Interviewer: The target is dephospho-CoA kinase from Porphyromonas: MKPRVIGVCGLIGSGKSVVMRYFAHLGYPVYDCDDVAKEMYYIPRVRTQIAELIGLDPIDTEGRLRKTELSNALSSSLDIKTRLETIIHSALLEDFDHWCKAFSGSEVVFMESAILFSSKFNERCDVTIAVDAPEEMRRERVIRRDGDKDSQRFERVKVLQMKEAELIKHADIHIMNDNKCSIIKQLEAVSRSVFDQSIEA

The starting design is an 82-residue minibinder: MTLEELFEEFRERSFELVRRFRDGDDDDDDDADAAQVLLLDYVLTGRGRYGIDTRSEEFRADLREAARILYGDDDYNTEIFL

Designer: Every structure and binding change here is a computed prediction, not a measurement.

Interviewer: The first trial puts arginine in place of binder Asp41, which forms a salt bridge with target Arg21. Should I worry about binding?

Designer: Yes, it is predicted to worsen greatly, and the binder has no reliable placement. The reversed charge probably repels target Arg21.

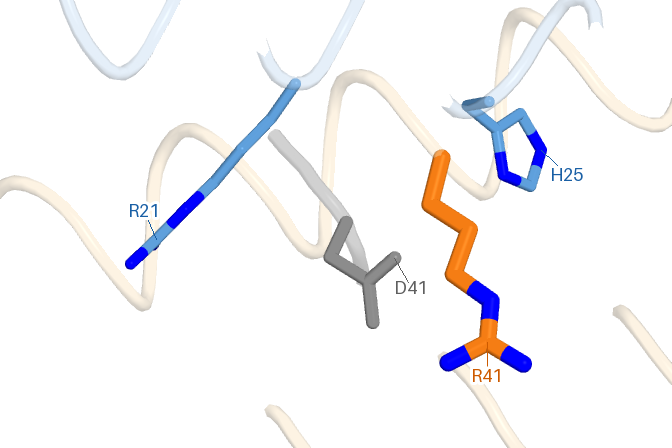
Arginine in place of binder Asp41, with the old side chain gray, the new one orange, and target Arg21 and His25 blue. Throughout, dashed lines are the polar contacts of just the one model drawn; a bond that most other predictions lack is treated as absent in the text.

Interviewer: Next come glutamate in place of Asp27, valine in place of Asp33 and aspartate in place of Tyr71. The originals respectively pair with target Lys67, hydrogen-bond to the target backbone from Gly15 to Ser17, and lean on target Arg144. Gain or loss?

Designer: A large predicted loss, with no trustworthy pose. Valine cannot make Asp33's side-chain hydrogen bonds, a plausible cause, though the substitutions are not separated.

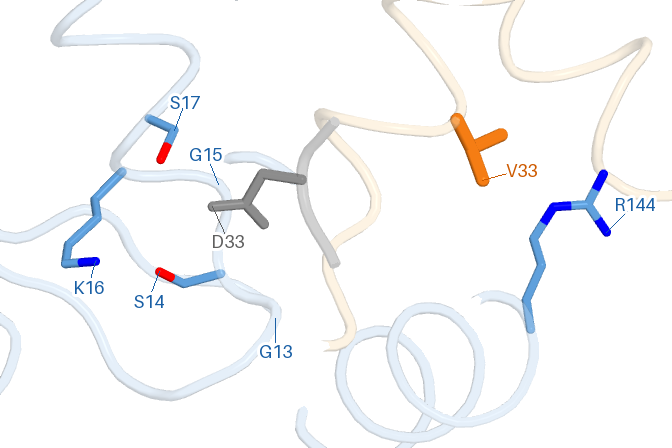
Valine in place of binder Asp33, overlaid on the earlier pose beside target Gly15, Lys16 and Ser17.

Interviewer: Does predicted binding improve with threonine in place of Asp23, glutamate in place of Leu40 and arginine in place of Glu79? Leu40 nestles against target Val18, Arg21 and Tyr22; the others graze target Lys149 and Ser182.

Designer: No, predicted binding is far worse, and the docking becomes uncertain. A charge on that largely hydrophobic patch may be responsible.

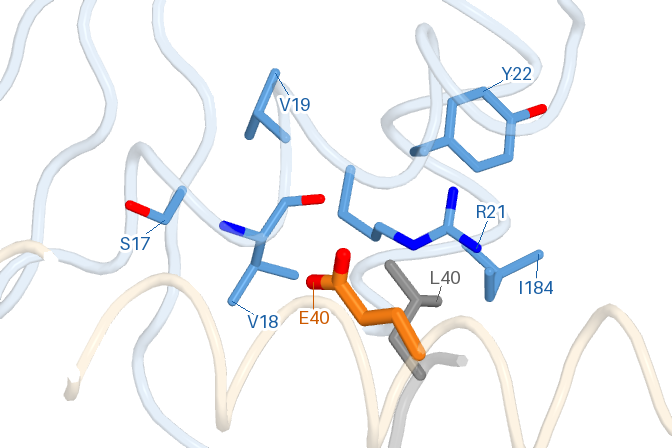
Glutamate in place of binder Leu40, overlaid on the earlier pose beside target Val18, Arg21 and Tyr22.

Interviewer: Binder Ile80 lies along the target loop from Asn179 to Ser182, bonding backbone to backbone with target Ile183 and Ile184. Is leucine in its place expected to loosen the hold?

Designer: Yes, the modelled hold loosens. Leucine gains a hydrogen bond to target Ser182 but loses the one to Ile184, while binder Asp33 loses its bonds to target Lys16 and Ser17. The different branching may shift the binder's seating.

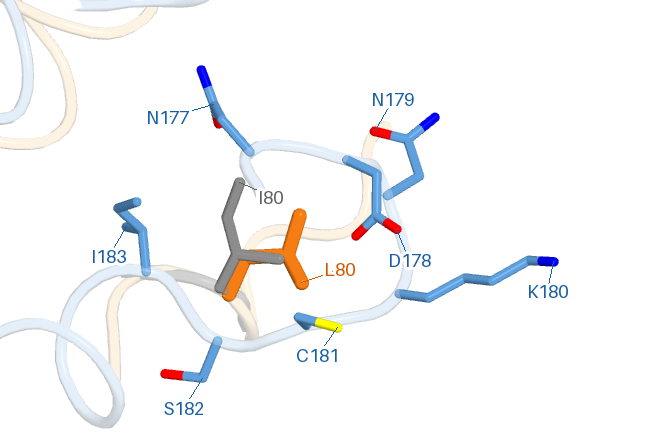
Leucine in place of binder Ile80, with target Asn179 through Ile183.

Interviewer: What does leucine in place of Ala32, a loop residue touching target Val142, do?

Designer: It leaves predicted binding about the same, so it is not kept. Leucine also reaches target Ile12, Arg145 and Arg153, but salt bridges to target Lys67 and Arg153 disappear, perhaps cancelling the benefit.

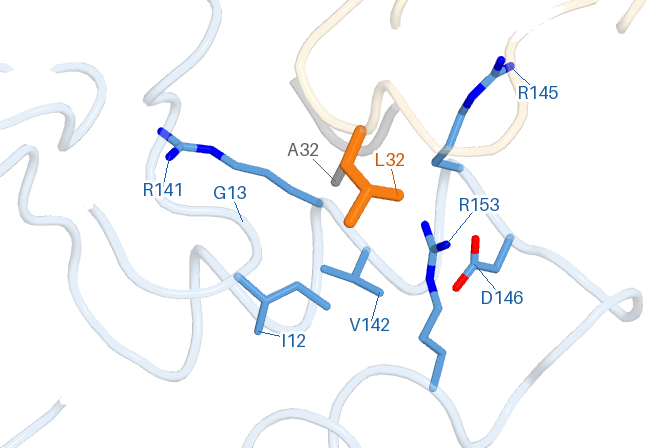
Leucine in place of binder Ala32, with target Ile12, Val142, Arg145 and Arg153.

Interviewer: Should I worry about lysine in place of Arg22, alanine in place of Leu70 and tryptophan in place of Tyr76? The first two originals brush target Lys149 and Arg144; Tyr76 rests on target Asn179.

Designer: No, computed binding hardly changes, and the starting design remains the current lead. Tryptophan still meets target Asn179, while the other two make no lasting contact and probably had little to lose.

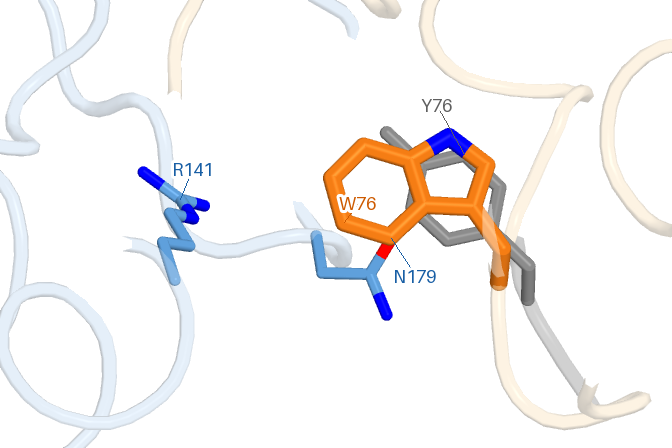
Tryptophan in place of binder Tyr76, with target Arg141 and Asn179.

Interviewer: Take asparagine in place of Asp30, glutamine in place of Asp41 and tyrosine in place of Asn77. The aspartates pair with target Lys16 and Arg21, and Asn77 hydrogen-bonds to target Asn179. Is that a gain or a loss?

Designer: A heavy predicted loss, with no dependable placement. Neutralizing both salt bridges could explain it, although the bulky tyrosine may contribute.

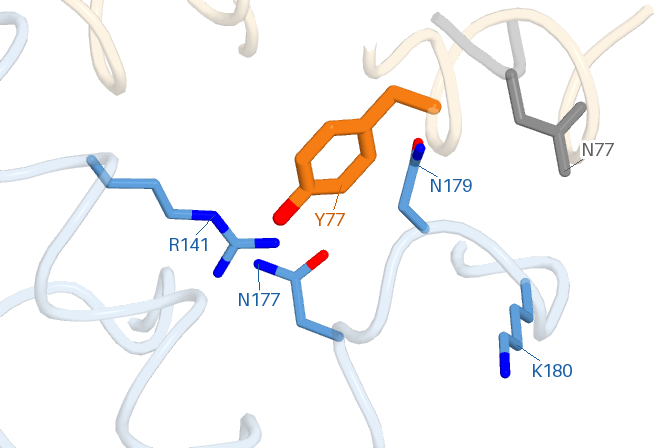
Tyrosine in place of binder Asn77, overlaid on the earlier pose beside target Asn177 and Asn179.

Interviewer: Is the design predicted to bind better with glutamate in place of Arg47, methionine in place of Leu70 and arginine in place of Glu79? The originals only skim target Ile184, Arg144 and Ser182.

Designer: No, it is predicted to bind much worse, without a convincing pose. Such faint contacts do not explain the drop.

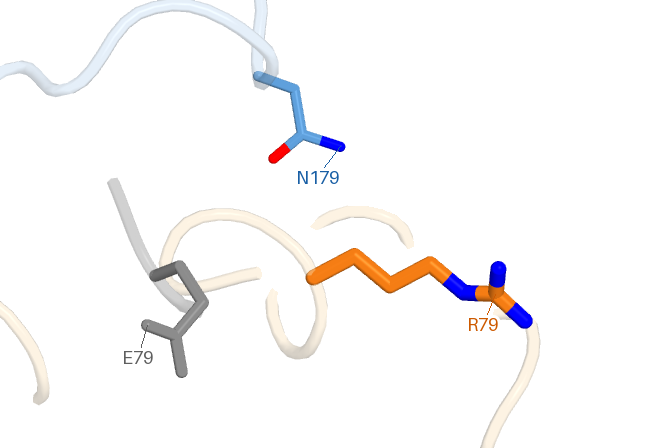
Arginine in place of binder Glu79, overlaid on the earlier pose with target Asn179.

Interviewer: Would tryptophan in place of Ile80, against the target's Asn179 to Ser182 loop, weaken the predicted grip?

Designer: Yes, the modelled grip weakens sharply. Tryptophan reaches target Asn177, but the backbone bond to target Ile184 goes, as does binder Asp33's bond to target Ser17. The ring is probably too bulky to preserve the alignment.

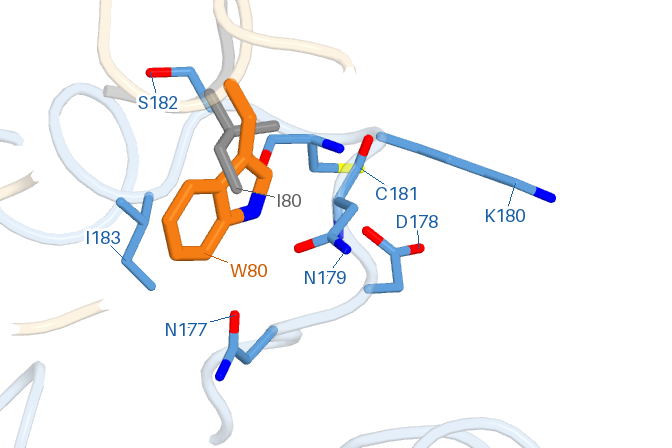
Tryptophan in place of binder Ile80, with target Asn177 through Ile183.

Interviewer: Explain the effect of aspartate in place of Gly72, lysine in place of Tyr76 and arginine in place of Glu79. Gly72 has no regular partner, Tyr76 meets target Asn179, and Glu79 grazes target Ser182.

Designer: They severely impair predicted binding and leave the pose unresolved. Every variant with binder Arg79 has fared badly, perhaps because this site is already positively charged, but that substitution never appears alone.

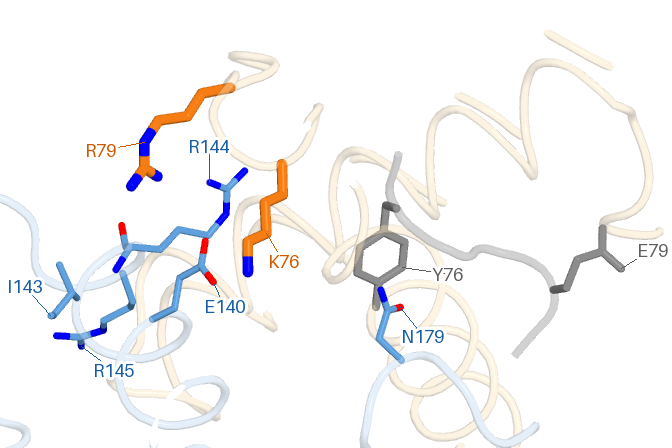
Arginine and lysine in place of binder Glu79 and Tyr76, overlaid on the earlier pose with target Arg144 and Asn179.

Interviewer: Might valine in place of Ile80, along the target's Asn179 to Ser182 loop, wreck the computed binding?

Designer: No, it is predicted to leave binding alone, and isoleucine stays. Valine preserves the packing and the backbone bonds to target Ile183 and Ile184. Unlike leucine and tryptophan, it shares isoleucine's branching at the beta carbon, which may favor an extended backbone here.

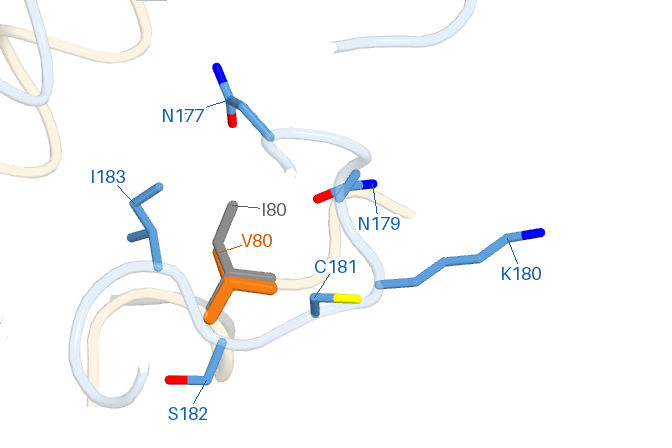
Valine in place of binder Ile80, with target Asn179 through Ile183.

Interviewer: Now glutamate alone in place of Asp27, the loop residue paired with target Lys67. Gain or loss?

Designer: A predicted gain, and it becomes the current lead. Glutamate gives up that salt bridge and merely brushes target Lys149, while binder Asp29 and Asp30 gain backbone hydrogen bonds to target Arg145 and Arg153. Other contacts are lost, so the benefit may come from the whole acidic loop resettling.

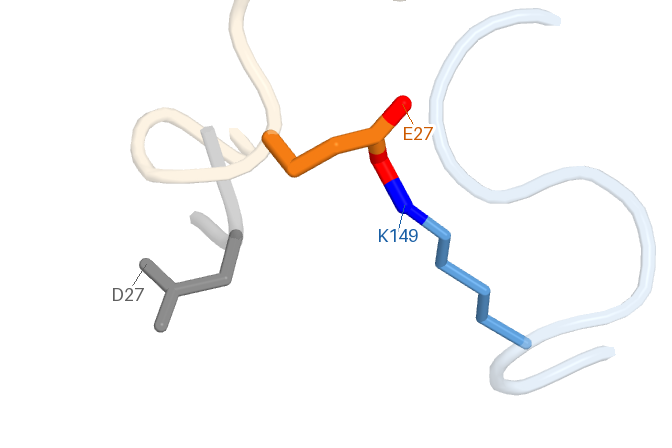
Glutamate in place of binder Asp27 near target Lys149, with the old binder overlaid on the new pose.

Interviewer: Does tryptophan alone in place of Tyr76, which rests on target Asn179, improve the current lead?

Designer: No, predicted binding worsens. The packing remains, but binder Asp26 loses a backbone bond to target Arg145. The contacts offer no clear reason, and the earlier neutral result involved companion substitutions and a different lead.

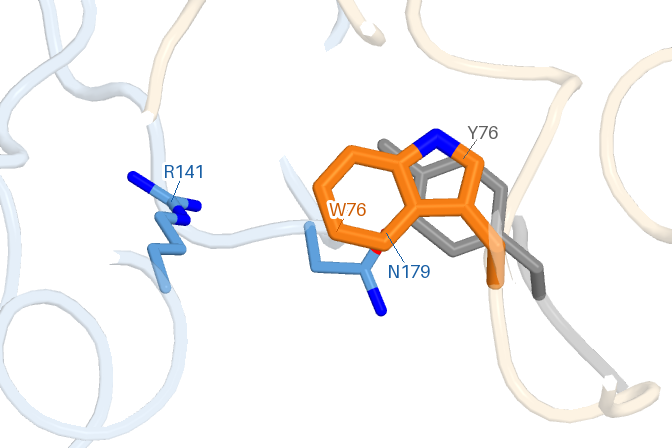
Tryptophan in place of binder Tyr76, with target Arg141 and Asn179.

Interviewer: Would serine in place of Thr2, leucine in place of Phe21 and glutamine in place of Leu82 loosen the modelled hold? Thr2 lacks a stable contact, Phe21 lies against target Arg145, and Leu82 skims target Ile184.

Designer: Yes, the computed hold loosens drastically, with no credible pose. A flat aromatic ring suits arginine, so losing it may matter, though no substitution is isolated.

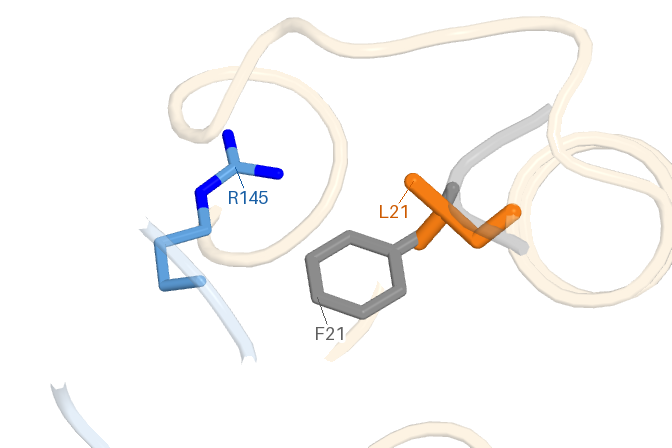
Leucine in place of binder Phe21, overlaid on the earlier pose beside target Arg145.

Interviewer: What happens with tyrosine in place of Phe21, serine in place of Asp28 and phenylalanine in place of Tyr71? The rings lie on target Arg145 and Arg144, and Asp28 has no consistent partner in the current lead.

Designer: Predicted binding improves, and all three are carried forward. Both rings keep their arginines, Ser28 and Phe71 add backbone hydrogen bonds to target Arg145 and Arg144, and binder Tyr76 hydrogen-bonds to target Asn179. Serine may ease charge crowding in the acidic loop, but the credit belongs to the set.

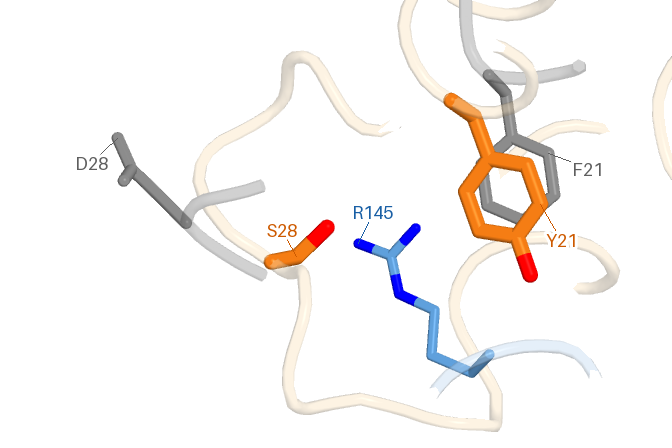
Tyrosine and serine in place of binder Phe21 and Asp28, with target Arg145.

Interviewer: Should I be concerned about phenylalanine in place of Asp33, which hydrogen-bonds to the backbone of target Gly15, Lys16 and Ser17?

Designer: Yes, predicted binding falls steeply, and the binder cannot be placed reliably. Aspartate probably sits in that glycine-rich turn much as a phosphate would, which neither phenylalanine nor valine can imitate.

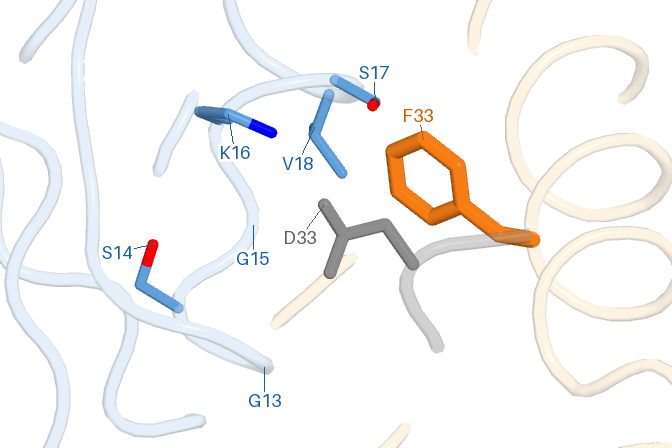
Phenylalanine in place of binder Asp33, overlaid on the earlier pose beside target Gly15, Lys16 and Ser17.

Interviewer: Which design comes out best?

Designer: The one carrying Tyr21, Glu27, Ser28 and Phe71, predicted to bind far better than the start: MTLEELFEEFRERSFELVRRYRDGDDESDDDADAAQVLLLDYVLTGRGRYGIDTRSEEFRADLREAARILFGDDDYNTEIFL

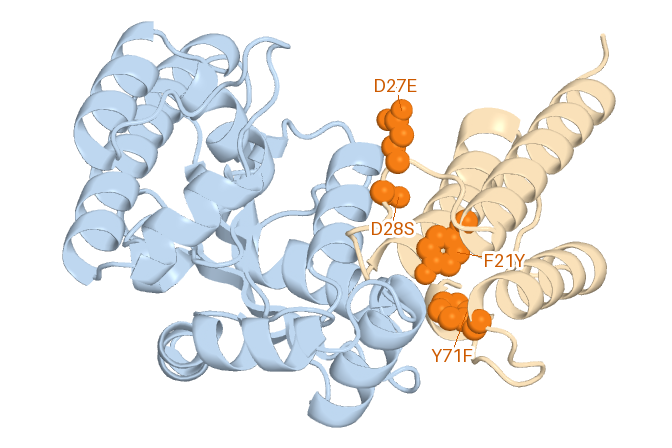
The final complex, with the target pale blue, the binder pale orange and the substituted side chains as orange spheres.

Interviewer: So what does this target want from a binder?

Designer: The predictions favor a second helix with two acidic anchors, Asp33 against the target backbone from Gly15 to Ser17 and Asp41 against target Arg21. On that helix, hydrophobic Val37, Leu40 and Leu44 cover the patch around target Val18 and Tyr22. They also favor aromatic rings at binder positions 21 and 71 against target Arg145 and Arg144, tyrosine at 76 and asparagine at 77 beside target Asn179, and isoleucine or valine at 80. The acidic loop has room for adjustment at 27 and 28.

They argue against hydrophobic residues at binder position 33, positive charge at 41, and leucine or tryptophan at 80. Glutamate at 40, leucine at 21 and arginine at 79 are suspect too, though that evidence comes only from combined substitutions.